User: The target is a DUF3016 domain-containing protein from Gammaproteobacteria: MRNSILAMTLLAWSGLSVAAAELTLNFDDPKGFTDVRPTNDTRSRYSERVVAAFTDSFNELAAEMPAGYTWQVTVTDIDLAGDVDYFAGPAGQALRIVKDIHSPAIRFTHQLLDASGQTVLSGEVKERDMGFLQRLGRANSRKEFEFEHKMLEDWFNKTVKPALND

The starting design is an 88-residue minibinder: MITFEEFIEKNKEALKDLSPEEREEFLKKLKPTFDAVIFYIKKKGLEGSQPELVDSPSQQSYGGEKDLPPKRLIIKYNNIKIQIYLNQ

Predicted complex (target, then binder):
């Protein structure tokens, strides 16, 4: 198992598994989210995939934090990149169209505690990636929901990482 | 405009990991979406665009080794990207 460099440099150990921050993640009424709309799937099945993808994203970010930290997150809204055009095709086929005006967004509340139980960060996060198409990323080379993952990663690097033991 | 058959041949690398049975079922599901994309291109005046069938990177979080990964059609025209997710 590959350990975090941050954890390894503090202890000078190799090969040890280092526990990431303990994440508690909840999605508050995903049926009411602004845009989690399928094209070729049921709403229930698609919602499960979206929740799983964001769960993966939050877990990846939690793994970048020191052991002993706890992170409580409640997701209250998701607006996926793009917008569904229900009249895109002649046979009633819907397409999710991703233009620069269809930026992704998320709302969540959170509390991050350090190893001694002190609050490092807390509050409501309202993040929208207005520039999500401006960088020449390889949109065709990433996981589904890559724009949403990048939005969270950028927020984490800008807000959470500076608040950790730098 | 590119035909469906030409599109499949051009994008055969994205289909390389499918069994013959999986490929047949996927193409049957893909055809209506492809037609919708062609219709959309014509309706919006984007005839210079070339659709691409793109596989997601290898992934385990999408239901294990035997599940088909999500596929995307990507149309690029100037600074506009159109992505269509094909669910399984």
């Amino acid at each position: 198992m590959r350990n975090s460099i941050l954890a390894m440099t503090l202890l000078a150990w190799s090969g040890l598994s280092v526990a990431a921050a303990e994440l508690t993640l909840n999605f508050d009424d995903p049926k009411g989210f602004t845009d989690v709309r399928p094209t070729n799937d049921t709403r229930s099945r698609y919602s499960e995939r979206v929740v799983a993808a964001f769960t993966d994203s939050f877990n990846e970010l939690a793994a970048e934090m020191p052991a002993g930290y706890t992170w409580q997150v409640t997701v209250t809204d998701i607006d996926l990149a793009g917008d569904v055009d229900y009249f895109a095709g002649p046979a009633g086929q819907a397409l999710r169209i991703v233009k620069d005006i269809h930026s992704p967004a998320i709302r969540f509340t959170h509390q991050l505690l350090d190893a001694s139980g002190q609050t490092v960060l807390s509050g409501e996060v309202k993040e929208r990636d207005m520039g999500f198409l401006q960088r020449l990323g390889r949109a065709n080379s990433r996981k589904e929901f890559e724009f949403e993952h990048k939005m969270l990663e950028d927020w984490f690097n800008k807000t959470v990482k500076p608040a950790l033991n730098d | 405009m590119i035909t469906f058959e030409e599109f499949i041949e051009k994008n055969k690398e994205a289909l390389k990991d499918l069994s013959p049975e999986e490929r047949e079922e996927f193409l049957k599901k893909l055809k209506p979406t492809f037609d919708a994309v062609i219709f959309y291109i014509k309706k919006k005046g984007l005839e210079g665009s070339q659709p691409e069938l793109v596989d997601s990177p290898s992934q385990q979080s999408y239901g294990g080794e035997k599940d088909l990964p999500p596929k995307r059609l990507i149309i690029k025209y100037n600074n506009i990207k159109i992505q269509i997710y094909l669910n399984q």

What is the site like?

Advisor: It centers on a target strand running from Leu95 to Val98. Nearby are the target's largely nonpolar loop from Phe87 to Pro90 and a more polar loop carrying Ser141, Arg142, Lys143 and Glu144. Every structure and binding effect described here is predicted by computation, not measured.

User: With the starting design as the baseline, what does the binder mutation Ser61Asn do?

Advisor: Ser61 is in a loop, with unknown contacts because the starting design has no reliable placement on the target. Predicted binding is essentially unchanged. The variant cannot be placed either, and the baseline stays.

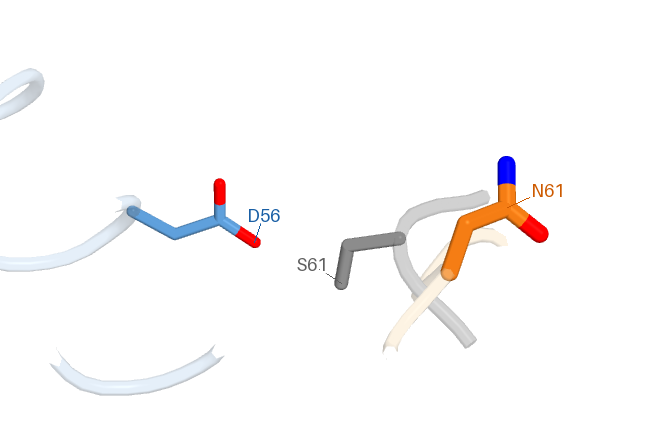
Ser61Asn is shown with target Asp56, with the old side chain in gray, the new one in orange and the target's residues in blue. Here and below, any dashes link polar atoms that lie close in one sampled model; the text goes by what most predictions agree on, which may be fewer bonds.

User: What about Ile82Phe?

Advisor: Ile82 sits in the binder's second strand, also without assignable contacts. The variant ranks about the same. The new ring rests against target Ile97, but that brings no clear advantage, so isoleucine stays.

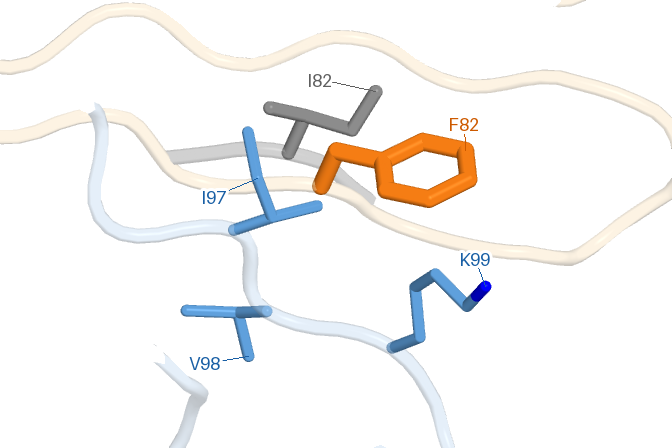
Ile82Phe is shown with target Ile97, Val98 and Lys99.

User: How does Tyr40Asn fare?

Advisor: Tyr40 belongs to the binder's second helix, and its partners are likewise undefined. Computed binding goes down, and the mutation is dropped. There is still no dependable pose to explain why, though asparagine offers less nonpolar surface and generally suits helices less well.

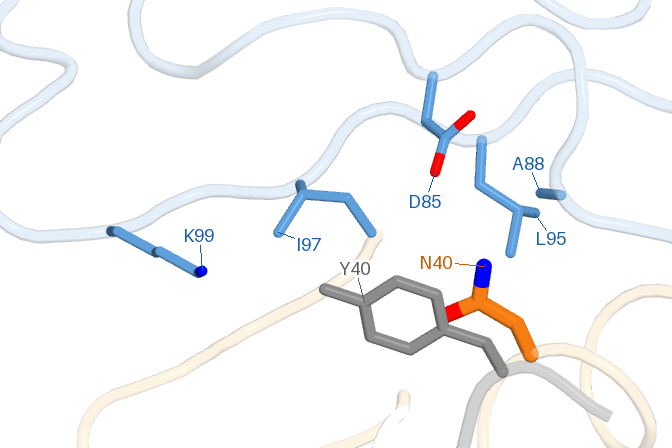
Tyr40Asn appears with target Asp85, Ala88, Leu95, Ile97 and Lys99.

User: And Ala36Val?

Advisor: Ala36 lies a turn earlier on that helix, with no established contacts. This variant ranks higher and becomes the baseline. Val36 nestles against target Ala88, Gln93 and Leu95, and the binder now has a defined pose. The extra methyl groups probably fill space on a mostly nonpolar patch that alanine is too small to cover.

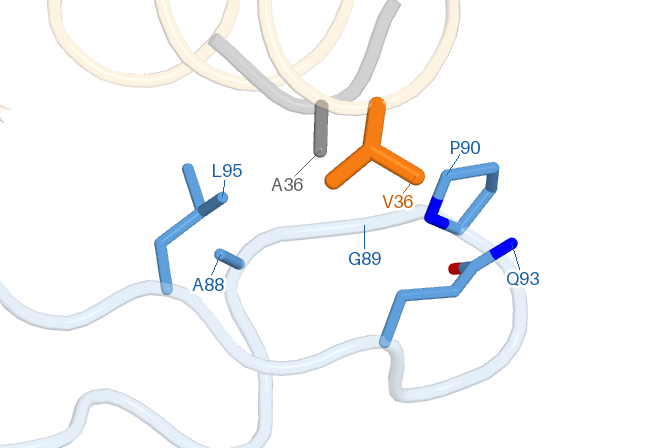
Ala36Val is shown among target Ala88, Gly89, Pro90, Gln93 and Leu95.

User: With Val36 in place, what happens with Phe39Leu?

Advisor: Phe39, also in the second helix, lies against target Ala88, Gly89 and Pro90. Predicted binding is sharply reduced, so phenylalanine stays. With leucine, the binder loses its settled placement. A broad, flat ring may cover this loop's exposed backbone and proline in a way a branched side chain cannot.

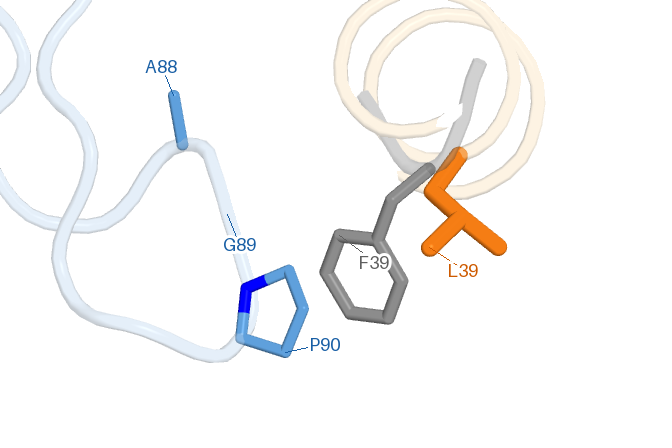
Phe39Leu is shown beside target Ala88, Gly89 and Pro90.

User: What does Ile84Pro do?

Advisor: Ile84, in the binder's second strand, contacts target Leu95. The variant ranks lower and is set aside. Its pose is uncertain. Proline lacks a backbone amide hydrogen and restricts backbone angles, so it plausibly distorts the strand.

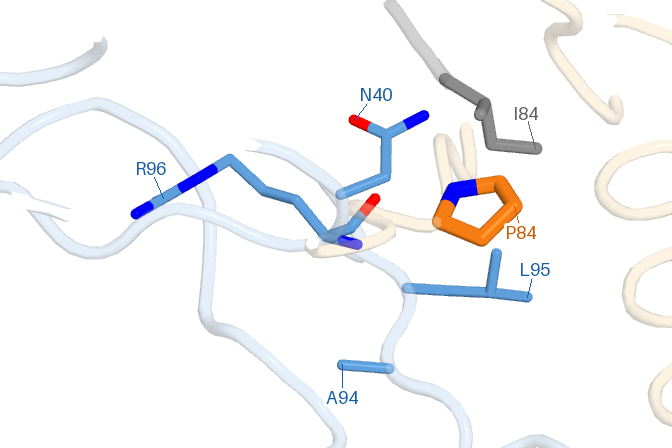
Ile84Pro is laid onto the earlier design's pose, with target Asn40, Ala94, Leu95 and Arg96.

User: And Ile84His at the same position?

Advisor: This again replaces the isoleucine touching target Leu95. Computed binding holds about level, and the baseline stays. Histidine keeps that contact and hydrogen bonds to target Thr39, Asn40 and the backbone of Ala94. Elsewhere, binder Pro70 meets target Arg49, and binder Gln83 pairs its backbone with target Arg96. The cost of stripping water from polar groups may offset these additions.

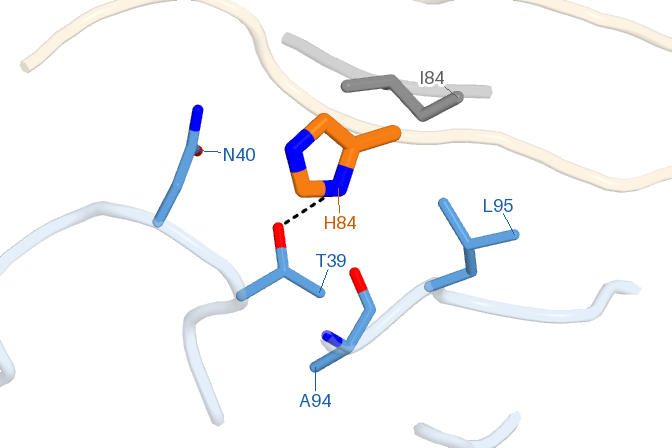
Ile84His appears with target Thr39, Asn40, Ala94 and Leu95.

User: How about Val36Asn?

Advisor: Val36 is the helix residue seated against target Ala88, Gln93 and Leu95. The variant ranks far lower, so valine is retained. No reliable pose remains. Asparagine is similar in size but polar, which suggests that valine's advantage over alanine depends on the added bulk being hydrophobic.

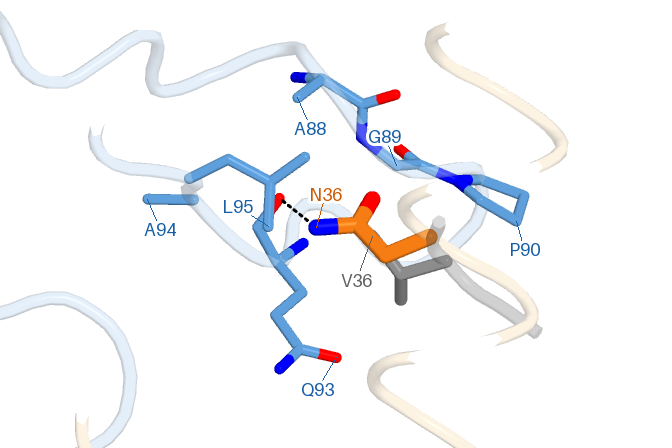
Val36Asn is shown with target residues including Ala88, Gln93 and Leu95.

User: What comes of Phe39Met?

Advisor: The binder's Phe39 ring covers the target loop from Ala88 to Pro90. Computed binding goes down steeply, and the mutation is discarded. The binder can no longer be placed with confidence. Since neither leucine nor flexible methionine substitutes, this position seems to need aromatic shape as well as hydrophobicity.

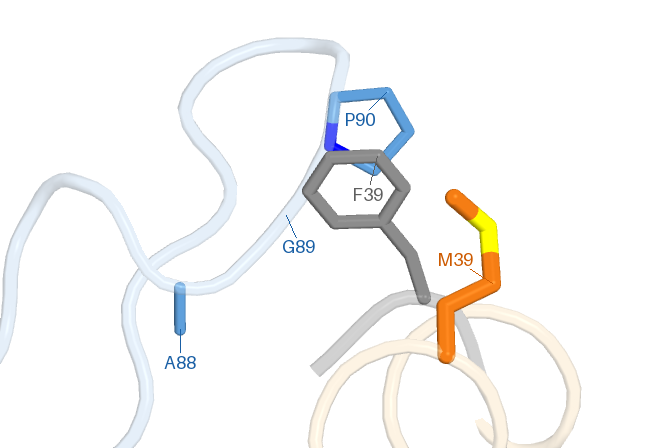
Phe39Met appears beside target Ala88, Gly89 and Pro90.

User: What about Lys81Phe?

Advisor: Lys81, in the second strand, pairs its backbone with target Val98 and hydrogen bonds to the backbone of target Ser141. Predicted binding is improved, and Phe81 joins Val36 in the baseline. The strand pairing survives, while the ring meets target Leu136.

The pose shifts too. Binder Pro70 reaches target Arg49, and binder Ile84 eases away from target Leu95. Binder Arg72 moves its hydrogen bond from the backbone of target Arg142 to that of Lys143, and also touches target Glu144. New nonpolar burial beside the paired strands is a likely benefit, though the rearrangement may contribute.

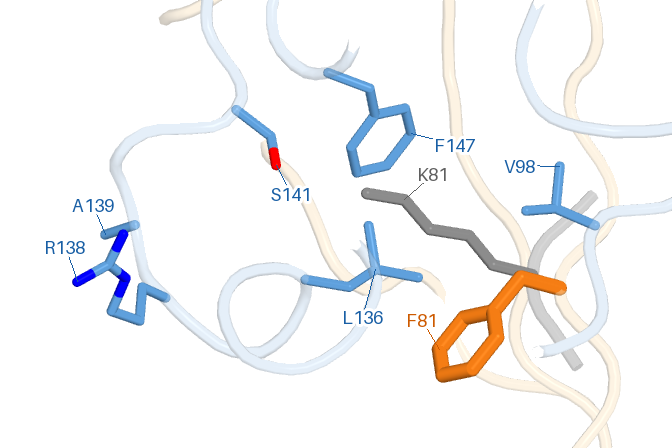
Lys81Phe is shown with target Val98, Leu136, Arg138, Ala139, Ser141 and Phe147.

User: How does Gln83Asp compare with that baseline?

Advisor: Gln83, on the same strand, lies against target Arg96 and shares a backbone hydrogen bond with it. The ranking barely moves, so glutamine stays. Aspartate preserves both interactions but shows no salt bridge to the arginine. The pose shifts, giving up contacts with target Arg49, Leu136 and Lys143. Backbone pairing, which either residue supplies, may be what matters here.

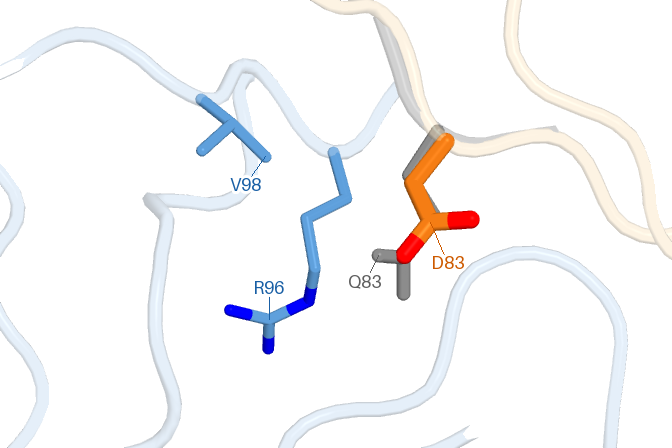
Gln83Asp appears with target Arg96 and Val98.

User: What is the effect of Tyr40Ser?

Advisor: In this baseline, Tyr40 reaches from the second helix to target Ala88, Leu95 and Ile97. Predicted binding is greatly reduced, and tyrosine is kept. The serine variant has no trustworthy pose. Together with the asparagine result, this suggests that a small polar side chain cannot replace a large ring spanning the hydrophobic patch.

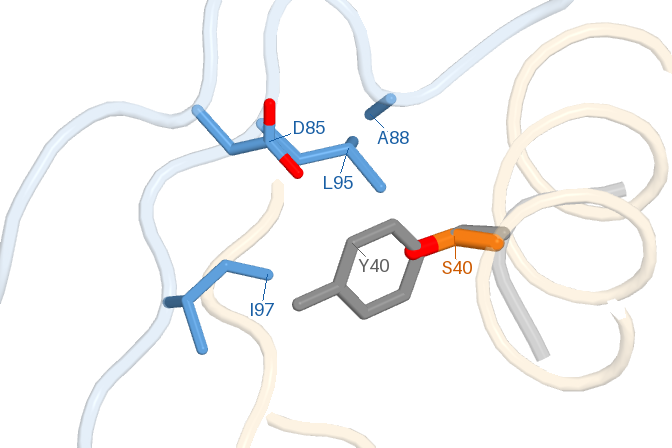
Tyr40Ser is shown with target Asp85, Ala88, Leu95 and Ile97.

User: And Gln59Asp?

Advisor: Gln59 is in a binder loop and only grazes target Arg142. This one ranks lower and is not carried forward. Aspartate finds no lasting partner, and the pose shifts. Binder Tyr62 gains contact with target Ala53 and Phe145, and binder Arg72 bonds to the backbone of target Arg142. Meanwhile, binder Val37 and Gln83 lose their packing against target Leu95 and Arg96, respectively. The cost may therefore be indirect, through a looser fit on the target strand.

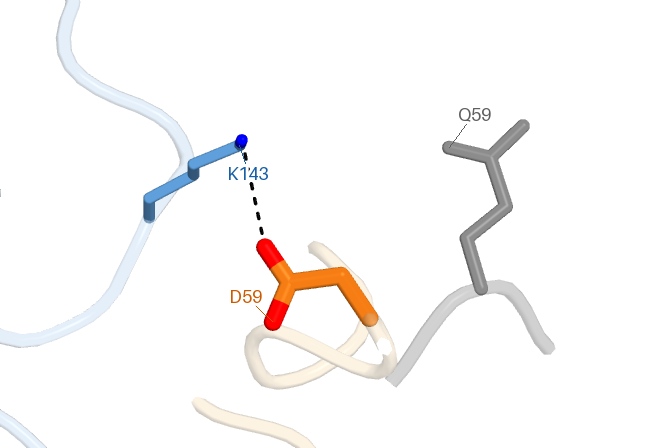
Gln59Asp is shown near target Lys143, with the old binder laid onto the new pose.

User: What happens with Lys43Met?

Advisor: Lys43, in the second helix, donates a hydrogen bond to the backbone of target Phe87. Computed binding goes down a long way, so lysine remains. Methionine makes no consistent contact, and the shifted binder loses packing at target Arg49, Leu95 and Arg96. Lysine's amino group probably tethers the helix to the target loop, which methionine has no side-chain donor to do.

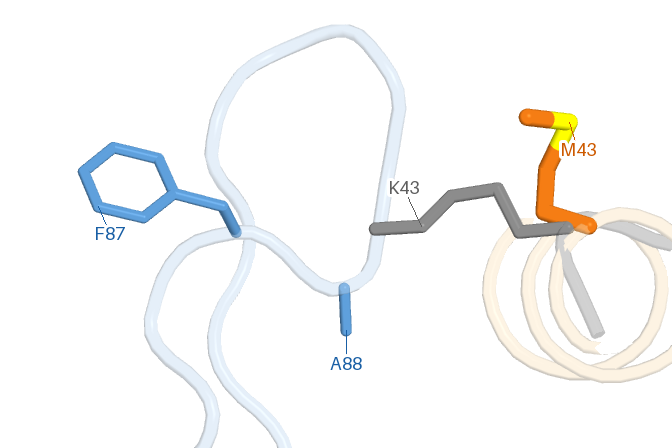
Lys43Met appears beside target Phe87 and Ala88.

User: How does Tyr62His do?

Advisor: Tyr62 is a loop residue with no persistent target contact. Predicted binding is reduced, and the baseline stands. Histidine has no regular partner either. Target Leu95 gains contact with binder Ile84 but loses binder Val37, and binder Gln83 loses its packing against target Arg96. These contacts do not clearly explain the decline.

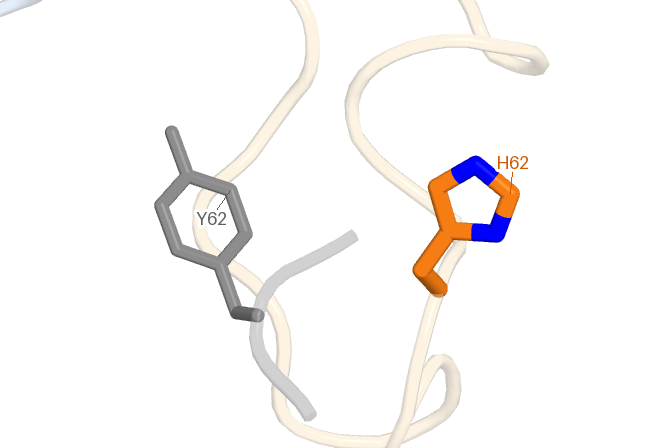
Tyr62His is shown with the old binder laid onto the new pose and no target residue close enough to draw.

User: What about Ile84Met?

Advisor: In the current baseline, the strand residue Ile84 just brushes target Leu95. The variant ranks lower, so isoleucine stays. Methionine reaches target Asn40, Gln93 and Leu95, and the pose moves. Binder Glu52, Val54 and Arg72 gain interactions with target Arg142, but binder Phe81 leaves target Leu136 and the hydrogen bond to target Lys143 disappears. Accommodating the longer side chain may cost better interactions elsewhere. As with histidine, extra local contact brings no advantage.

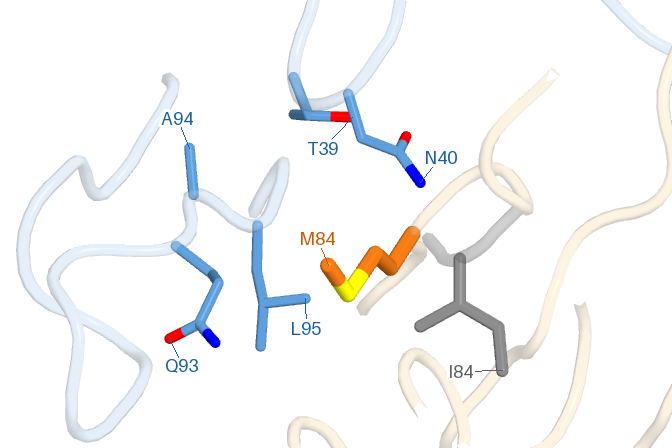
Ile84Met is shown with target Thr39, Asn40, Gln93, Ala94 and Leu95.

User: And Arg72Pro?

Advisor: Arg72, in a binder loop, hydrogen bonds to the backbones of target Ser141 and Lys143 and leans on target Glu144. Computed binding goes up greatly, making this the baseline. Proline fits against target Arg142 and Glu144. Binder Asp55 gains packing and a salt bridge with target Arg142, and binder Ser56 pairs its backbone with target Ala139. Binder Val37 loses target Leu95, and binder Tyr85 loses a backbone hydrogen bond to target Asn40.

Proline may stiffen the loop in a suitable shape, and removing a positive charge near target Arg142 and Lys143 may also help. This variant cannot separate those effects.

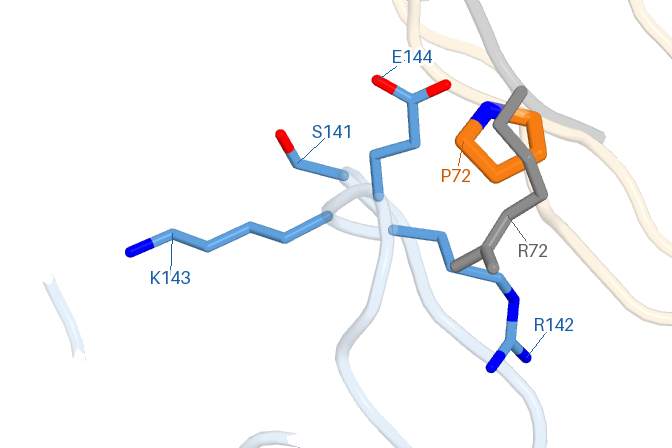
Arg72Pro appears with target Ser141, Arg142, Lys143 and Glu144.

User: Which design is best overall?

Advisor: Ala36Val + Lys81Phe + Arg72Pro ranks far higher than the start and has a confidently predicted interface. Its sequence is: MITFEEFIEKNKEALKDLSPEEREEFLKKLKPTFDVVIFYIKKKGLEGSQPELVDSPSQQSYGGEKDLPPKPLIIKYNNIFIQIYLNQ

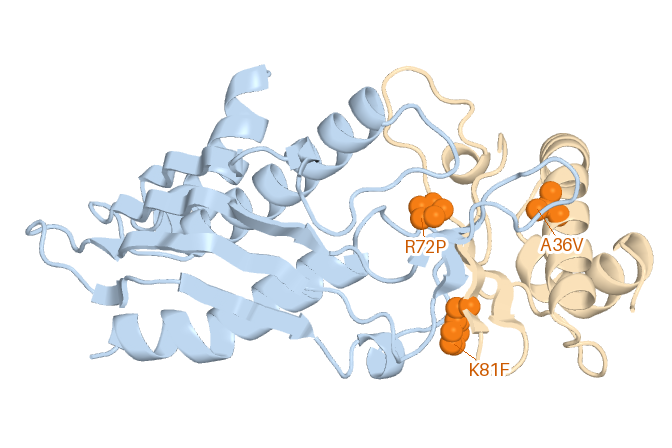
The final complex shows the target in pale blue and the binder in pale orange, with side chains that differ from the start as orange spheres.

User: What does this target want from a binder?

Advisor: The predictions favor a helix covering the target's nonpolar surface around Ala88, Pro90, Leu95 and Ile97. On the binder, that means a compact hydrophobic residue at 36, aromatic rings at 39 and 40, and a lysine at 43 to reach the target backbone. Binder Lys44 adds a salt bridge to target Asp85, though no variant tests it.

They also favor a binder strand whose backbone at 81 and 83 pairs with target Val98 and Arg96. Phenylalanine at 81 reaches target Leu133 and Leu136, while 82 and 83 tolerate the substitutions tried. Facing target Arg142, the preferred arrangement is proline at binder position 72, with binder Asp55 supplying the opposite charge.

The predictions disfavor small polar residues at binder positions 36 and 40, aliphatic replacements at 39, losing the donor at 43, and proline or methionine at 84. Aspartate at 59 and histidine at 62 also reduce predicted binding, so even loop positions with little target contact need care.